# Side chains at the interface of a flavodoxin minibinder

Target, flavodoxin from Enterococcus: MKKILVMIPLLFLFAGCRSDEETRENEASTDNSITTTSEVKNPEGDGKTLVAYFSHPVGTELDVTTGASVMEVNGEYLGLVEQTANWIAEEVKADQFRIQANKAYPDDIGELIDEAIDEKDESQRPELASEIENFGQYETIYLGYPIWNGDFPMAFYTFLESYDFAGKTVIPFNVHGGSGLARTVETLTEELPNATVVPNALSISRSDISDSRQEVLDWVEQVQE

Starting binder, 88 residues: MLSMDKVIQKLIRKYLKEQGYEALDIQVWQRAENTYEAVVLLDNGEYARLEIDKEEIDDEDRLKLYLADEGTGGEPLAEASIRELEEE

Structure prediction before any mutation:
């Protein structure tokens, strides 16, 4: 049976390199605003490793933010799971895929949490905003996620259920607000019974992540052995 | 020195333990300069919704814990100085 693949929105944009100074306005003269932030190929890689991650930041400069929190990078706010995914992908020369629900979540943090609770309680599977063109090419998948109400975000389950992980190595990493991995590694093993889920998952508290780049890189070296 | 996130979570976990609960997940966010909110998944599968106020009393910052939506006029569920929480 043929894989049902839609096109990759290929117009440009690989988000992994936007490390500049941004608090200034960017100039609007390049207003081809087609930004496909979901799938990014790494031209230095062999196409066999993917970092797939869910990151839905709701950022402020206030002292404490949500479990999908942000950090400031060169004057811009970046989701913590996304930043962690960027560090991993750069180190292992992986392609990246951002798991995004095809819905608008509330901007208010409390309302976002309430909607996430409703999604979980109803076992919802939000439709994804984009797809991976050739998932079968990947042999190793780093899977990144926050903890939402003791679990994955429900769109993360949509991702797990949309692709065939048989025969692949799955390496979990998370950023959390105090719950560690929760039971997510066990859940991945149950959801992906024909994959090899690596038990040495990375788990970093959101309050530590800005100082954790070296810890991430050391962990990557360990799990590649 | 702990982050405010970690200090607030210590207060919440201390209170919940006194009430016979364990927190499976705590999400804390800042609503205003001295006001935080939290949603807690309890080990019985229920959620607790909390407000945390930071106040300076006697030259020391204290945190006061309340149920969300009950206003700030009542007795806090728990309170402690930030220093006490960091030392625990």
């Amino acid at each position: 049976m043929k894989k049902i693949l839609v096109m990759i929105p290929l117009l440009f944009l690989f988000a992994g390199c936007r490390s500049d100074e941004e608090t200034r306005e960017n100039e609007a003269s390049t207003d081809n605003s087609i930004t496909t932030t979901s799938e990014v190929k790494n031209p230095e890689g062999d196409g066999k490793t993917l970092v797939a991650y869910f990151s839905h930041p709701v950022g402020t400069e206030l002292d404490v933010t949500t479990g999908a929190s942000v950090m400031e990078v060169n004057g811009e706010y970046l989701g913590l799971v996304e930043q962690t995914a960027n560090w991993i992908a750069e180190e292992v020369k992986a392609d990246q895929f951002r798991i995004q629900a095809n819905k608008a979540y509330p901007d208010d943090i409390g309302e976002l949490i309430d909607e996430a609770i409703d999604e979980k309680d109803e076992s919802q599977r939000p439709e994804l905003a984009s797809e991976i063109e050739n998932f079968g090419q990947y042999e190793t998948i780093y899977l990144g996620y926050p903890i939402w109400n003791g679990d994955f975000p429900m769109a993360f389950y949509t991702f797990l259920e949309s692709y065939d992980f048989a025969g692949k190595t799955v390496i979990p990493f998370n950023v959390h607000g105090g719950s560690g991995l929760a039971r997510t590694v066990e859940t991945l093993t149950e959801e992906l019974p024909n994959a090899t889920v690596v038990p040495n998952a990375l788990s970093i508290s959101r309050s530590d992540i800005s100082d954790s780049r070296q810890e991430v890189l050391d962990w990557v070296e360990q799990v590649q052995e | 020195m702990l982050s405010m996130d970690k200090v607030i979570q210590k207060l919440i976990r201390k209170y919940l333990k006194e009430q016979g609960y364990e927190a499976l997940d705590i999400q804390v966010w800042q609503r205003a300069e001295n006001t935080y909110e939290a949603v807690v998944l309890l080990d019985n599968g229920e959620y607790a919704r909390l407000e945390i106020d930071k106040e300076e009393i006697d030259d020391e910052d204290r945190l006061k814990l309340y149920l969300a939506d009950e206003g700030t006029g009542g007795e806090p569920l728990a309170e402690a100085s930030i220093r006490e929480l960091e030392e625990e």

The site on the target combined a helical face bearing Ile109, Ile113, Asp114 and Ile117, polar loops around Asn149 and Gly177, and a charged patch at Arg206 and Asp208. The binder met it with its first helix and a sheet of strands.

All structures and binding outcomes described here were computed, not measured. Each step applied a set of substitutions to the running best, initially the starting binder.

## The polar loops and the charged patch

Step 1 made Q9R/I26Q/L41Q/Y47W. Binder Gln9 had hydrogen-bonded to the backbone of target Gly177, and binder Tyr47 had rested against target Ile117 and Asn149; the binder's Ile26 and Leu41 only grazed the site. Under this variant, interaction with the target was predicted to be strongly disfavoured, and the starting binder was kept. No reliable complex emerged. The larger arginine and tryptophan may have crowded the loops, but no single substitution could be blamed.

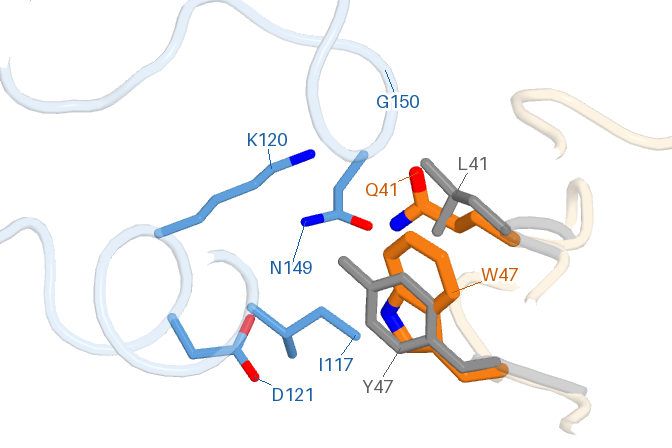
Y47W and L41Q near target Ile117, Lys120 and Asn149, with old side chains in gray, new ones in orange and target residues in blue. These views use one predicted model apiece and draw its polar contacts as dashes; the text counts only contacts that most of the models share.

Step 2 made K6Y/D25I. Binder Lys6, on the first helix, had formed a salt bridge with target Asp208. Binder Asp25, on the first strand, had hydrogen-bonded to target Ser179 and the backbone of Asn149 and Gly150. For predicted binding, the pair was highly detrimental and was dropped. The binder could not be placed with confidence, plausibly because isoleucine has no side-chain oxygen to accept hydrogen bonds and tyrosine carries no positive charge.

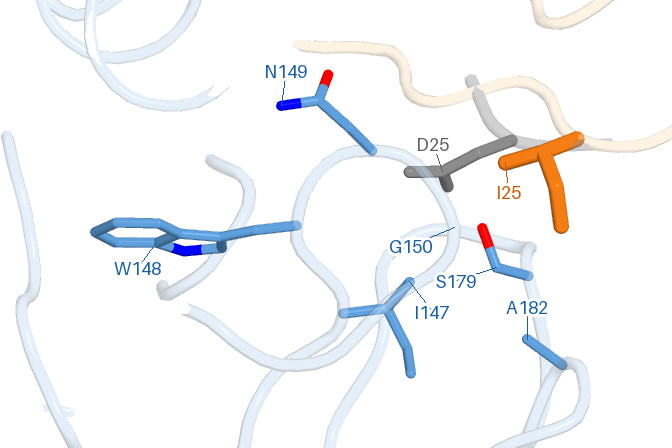
D25I beside target Asn149, Gly150 and Ser179.

Step 3 made D5E/V28F. Both binder residues had engaged target Arg206, Asp5 through a salt bridge and Val28 through its backbone. Modelled binding by the variant resembled that of the running best, which stayed in place. Binder Glu5 now hydrogen-bonded to target Ser205 and Ser207, while binder Phe28 merely brushed the surface. The new bonds may have offset those lost to the arginine.

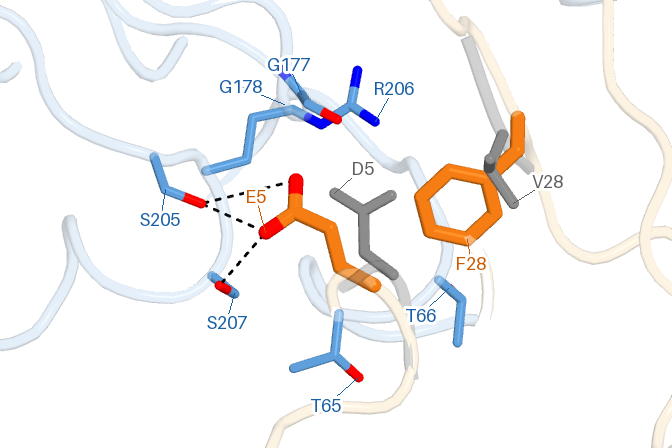
D5E and V28F with target Thr65, Ser205, Arg206 and Ser207.

Step 4 made Q9N/Y47N, returning to the glutamine that bonded to target Gly177 and the third-strand tyrosine that lay against target Ile117 and Asn149. The pair was a predicted winner for binding and became the running best. Binder Asn9 kept the bond to the glycine backbone, and binder Asn47 stayed against target Ile117 while gaining a hydrogen bond to Asn149. Elsewhere, binder Gln27 lost its bond to target Asn149, and binder Gln30 gained one to target Thr65. Compact amides may have fitted these loops better, although the two substitutions were not tested separately.

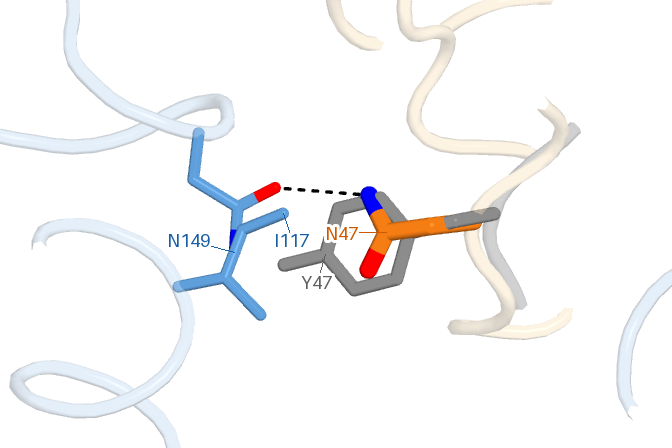
Y47N beside target Ile117 and Asn149.

## The binder's sheet and its neighbours

Step 5 made Y21W/D25N/Y36A/R49V. Binder Tyr21 and Tyr36 had leaned on target Leu5 and Thr66, respectively. Binder Asp25 had held the polar loops, and binder Arg49 had paired with target Asp114. With these substitutions, the binder was expected to grip far more loosely than the running best, and they were discarded. No dependable pose was found. Valine could not preserve the salt bridge, and neutral asparagine was probably a poorer partner than aspartate for backbone NH groups.

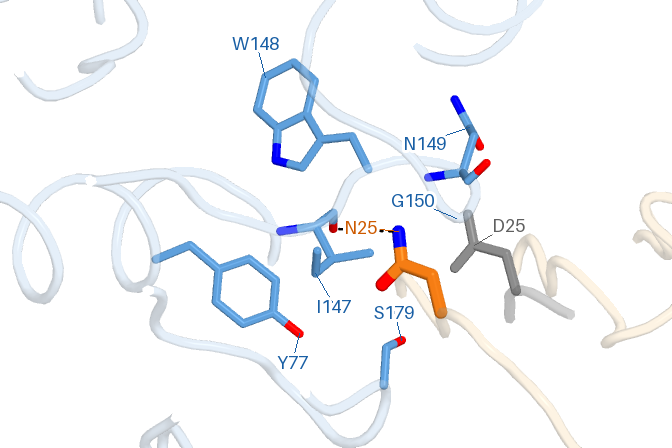
D25N with target Trp148, Asn149, Gly150 and Ser179.

Step 6 made W29N/Q30R/L42E/A68I. Binder Trp29 had covered target Ile109, Gly110 and Ile113, and binder Gln30 had contacted target Leu62 and Thr65. The binder's Leu42 had skimmed target Leu5, while its Ala68 had no lasting partner. Computed affinity fell sharply, so the running best stood. The complex became too uncertain to read, but a small amide in place of tryptophan would probably have left the hydrophobic helical face poorly covered.

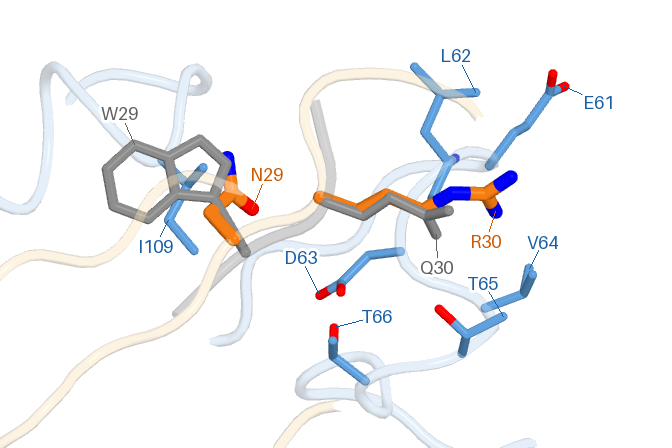
W29N and Q30R near target Leu62, Asp63, Thr65 and Ile109.

Step 7 made N9S/D25G/L42I/E70G. The binder's Asn9 and Asp25 had hydrogen-bonded to the target loops, whereas its Leu42 was marginal and its Glu70 made no consistent contact. Under this variant, modelled interaction was heavily disfavoured, and nothing was carried forward. No credible placement remained. Removing the aspartate side chain was a likely contributor, and glycine may also have loosened the strand.

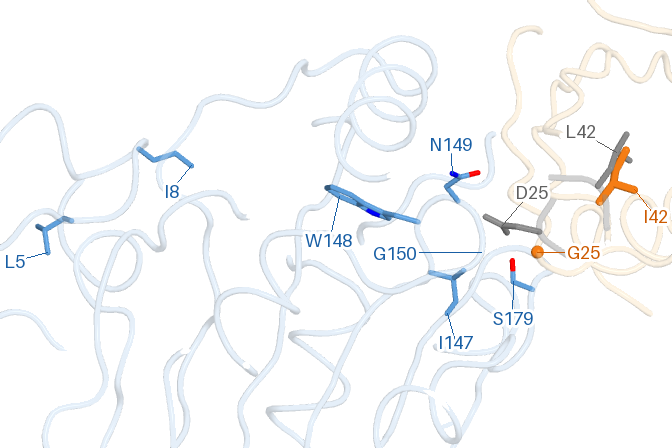
D25G and L42I with target Leu5, Asn149, Gly150 and Ser179.

Step 8 made Q30M/V39I/L41R/L77D. Binder Gln30 had bonded to target Thr65, and binder Val39 and Leu41 had sat against target Ile113 and Asn149, respectively; binder Leu77 had no regular partner. For predicted binding, the set was detrimental and was left behind. In a shifted pose, binder Ile39 still met target Ile113, and binder Arg41 gained a salt bridge to target Asp121. However, the binder's Met30 scarcely reached the target, and its Asn47 lost the bond to target Asn149. These losses may have outweighed the new charge pair.

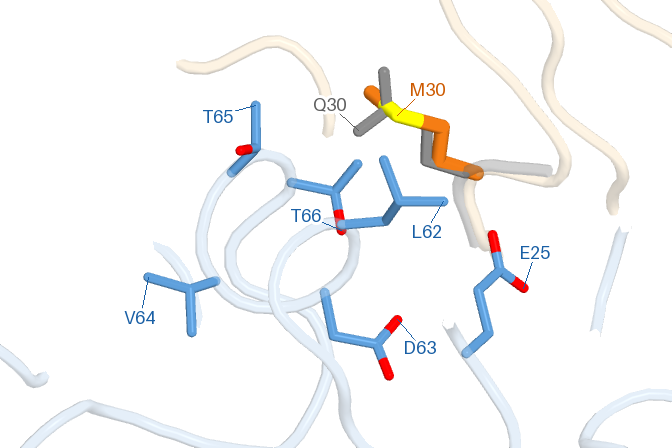
Q30M beside target Leu62, Thr65 and Thr66.

Step 9 made K6R/Q19V/N47S/D69M. Binder Lys6 had paired with target Asp208, and binder Asn47 had contacted target Ile117 and Asn149. The binder's Gln19 had only brushed target Lys2, and its Asp69 had no stable contact. Predicted binding trailed far behind that of the running best, which was retained. Serine may have been too short to replace the asparagine, but without a trustworthy pose the cause remained open.

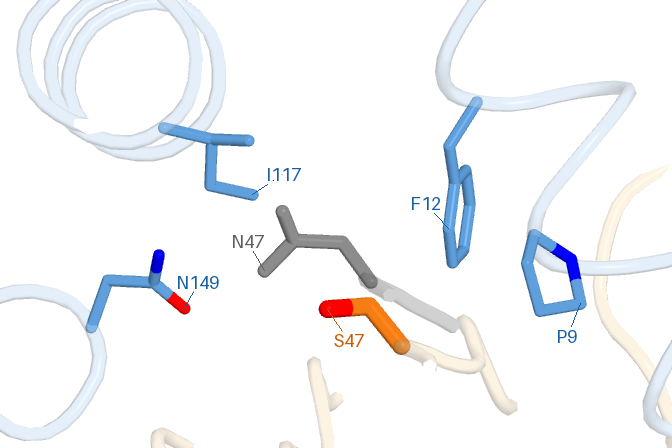
N47S near target Ile117 and Asn149.

Step 10 made V28A/W29Y/E37K/D69S. Binder Val28 had bonded through its backbone to target Arg206, and binder Trp29 had covered the target's helical face. The binder's Glu37 and Asp69 had no persistent contacts. The set was a predicted winner and became the running best. Binder Ala28 kept the backbone bond, and binder Tyr29 still covered target Ile109, Gly110 and Ile113. The pose shifted, giving binder Arg31 a salt bridge to target Asp108, while the binder's Gln30, Tyr36 and Asn47 lost contacts with target Thr65, Thr66 and Ile117, respectively. Smaller side chains may have let the first strand settle differently, though no one substitution could be credited.

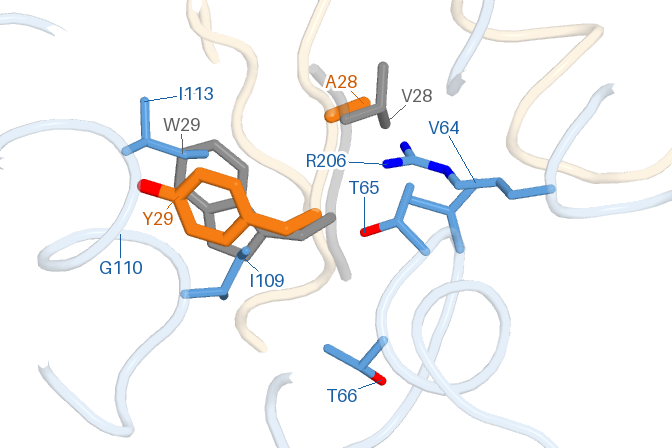
W29Y and V28A with target Ile109, Gly110, Ile113 and Arg206.

## The rim and outer surface

Step 11 made Y36F/L67N, at binder strand positions that now had no sustained contact with the target. The variant was expected to grip much more loosely than the running best and was set aside. Binder Phe36 grazed target Thr66, and the pose moved. Despite some new contacts, the binder's Ser3, Asn9 and Arg13 lost hydrogen bonds to target Ser207, Gly177 and Gly178, respectively. The effect was probably indirect, perhaps arising from altered packing within the binder.

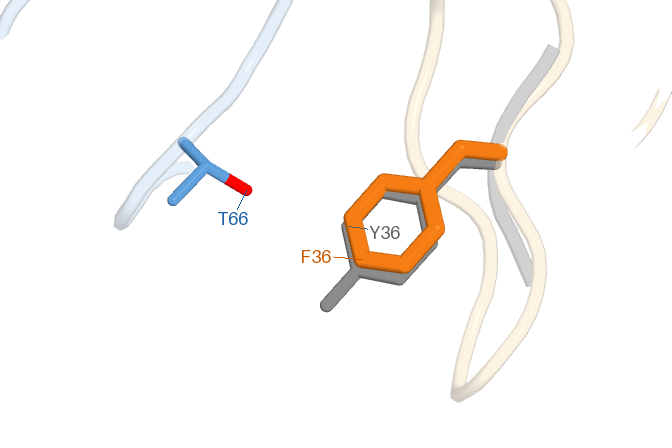
Y36F beside target Thr66.

Step 12 made E33P/E46K, replacing binder glutamates in a loop and the third strand, neither in steady contact with the target. Computed affinity stayed about level, and the running best was unchanged. Neither new residue engaged the target, which probably explained why even a charge reversal was tolerated.

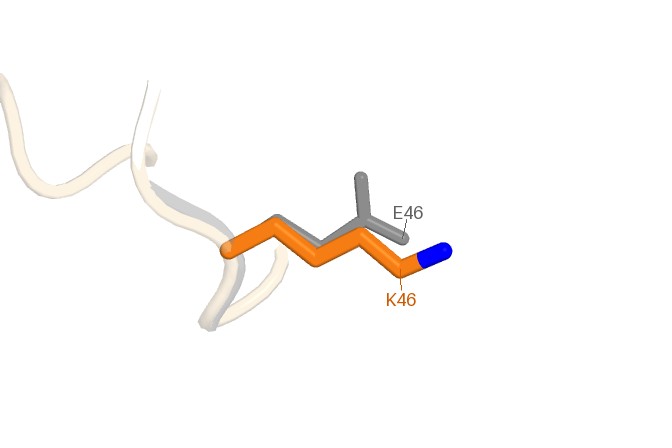
E46K, with no target residue close enough to be drawn.

Step 13 made S81T/E88L near the binder's C-terminus, where neither old residue had a regular target partner. Under this variant, predicted interaction was essentially unaffected, and the pair was not adopted. The replacements also stayed out of the interface, so they presumably had little to alter.

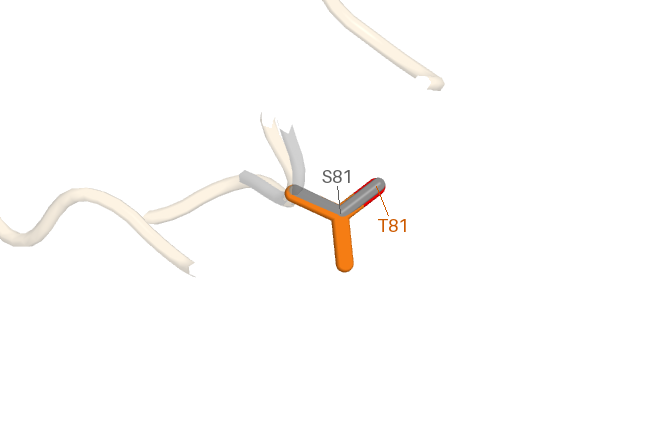
S81T, with no target residue within drawing range.

## The first helix and adjoining strands

Step 14 made I8V/N9D/I26V/V39L. Binder Asn9 had bonded to the backbone of target Gly177, which binder Ile26 lightly touched. Binder Val39 had rested on target Ile113, and binder Ile8 had no lasting contact. For modelled binding, the set was severely detrimental and was rejected. No well-defined complex formed. Aspartate lacks asparagine's hydrogen-bond donor, which may have mattered, and the reshaped hydrophobic residues could have disturbed packing.

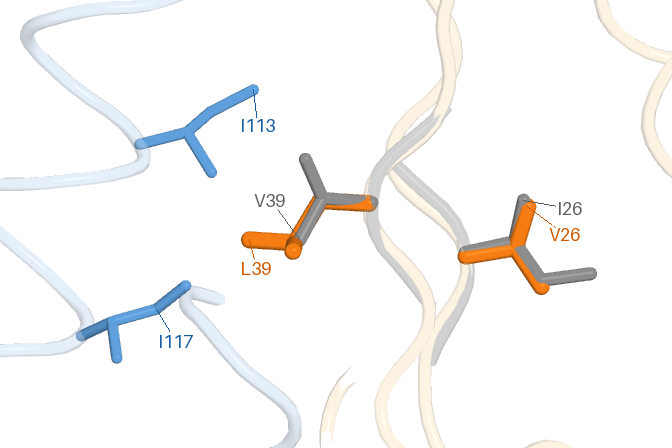
V39L and I26V with target Ile113 and Ile117.

Step 15 made D5E/K6E/Y36W/N47Y. Binder Asp5 and Lys6 had paired with target Arg206 and Asp208, respectively. Binder Asn47 had bonded to target Asn149, and binder Tyr36 had no firm contact. Predicted binding trailed that of the running best, which was kept. In a shifted pose, binder Glu5 retained its salt bridge, but binder Glu6 lay near the like charge of target Asp208. Binder Tyr47 rested on target Ile117 without bonding to Asn149, and binder Ala28 lost its backbone bond. Repulsion and lost hydrogen bonds probably both contributed.

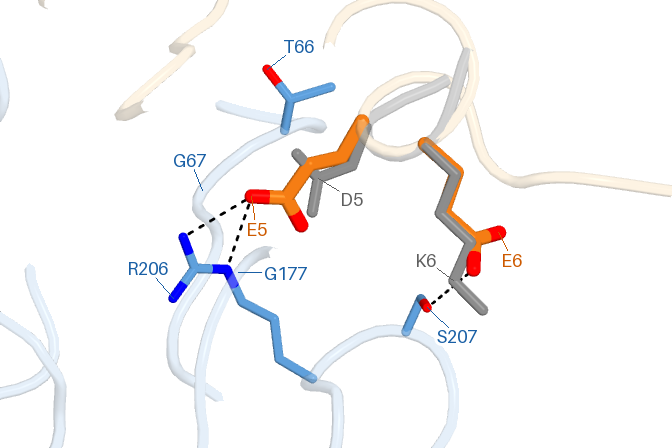
D5E and K6E near target Gly177, Arg206 and Ser207.

## The whole interface

The best design came from step 10 and carried Q9N/V28A/W29Y/E37K/Y47N/D69S. Its predicted binding was far better than that of the starting binder, and its interface was modelled with confidence.

Final binder: MLSMDKVINKLIRKYLKEQGYEALDIQAYQRAENTYKAVVLLDNGENARLEIDKEEIDDEDRLKLYLASEGTGGEPLAEASIRELEEE

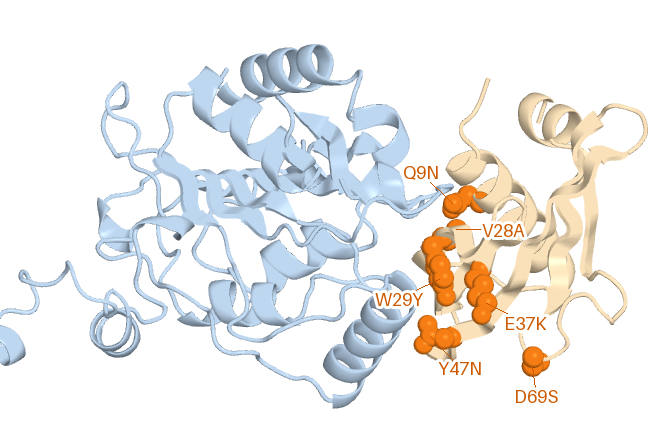
The final complex, with the target in pale blue, the binder in pale orange and side chains that differ from the start as orange spheres.

Because substitutions always came in groups, preferences at single positions remained inferences. Against the target's polar loops, the predictions favoured short hydrogen-bonding side chains: aspartate at binder position 25 and asparagine at 9 and 47. Against the hydrophobic face around target Ile113, they favoured an aromatic ring at binder position 29, supported by binder Gln27 and Val39. Alanine sufficed at position 28, where the backbone made the bond. Complementary charges surrounded these contacts, with binder Asp5, Lys6, Arg31 and Arg49 facing target Arg206, Asp208, Asp108 and Asp114, respectively.

The predictions disfavoured every variant that replaced binder Asp25, Lys6 or Val39, as well as those that removed the ring at 29 or exchanged the asparagine at 9 or 47. Binder positions 33, 46, 81 and 88 tolerated the changes tried, but Y36F/L67N suggested caution with strand residues that may support the interface without touching the target.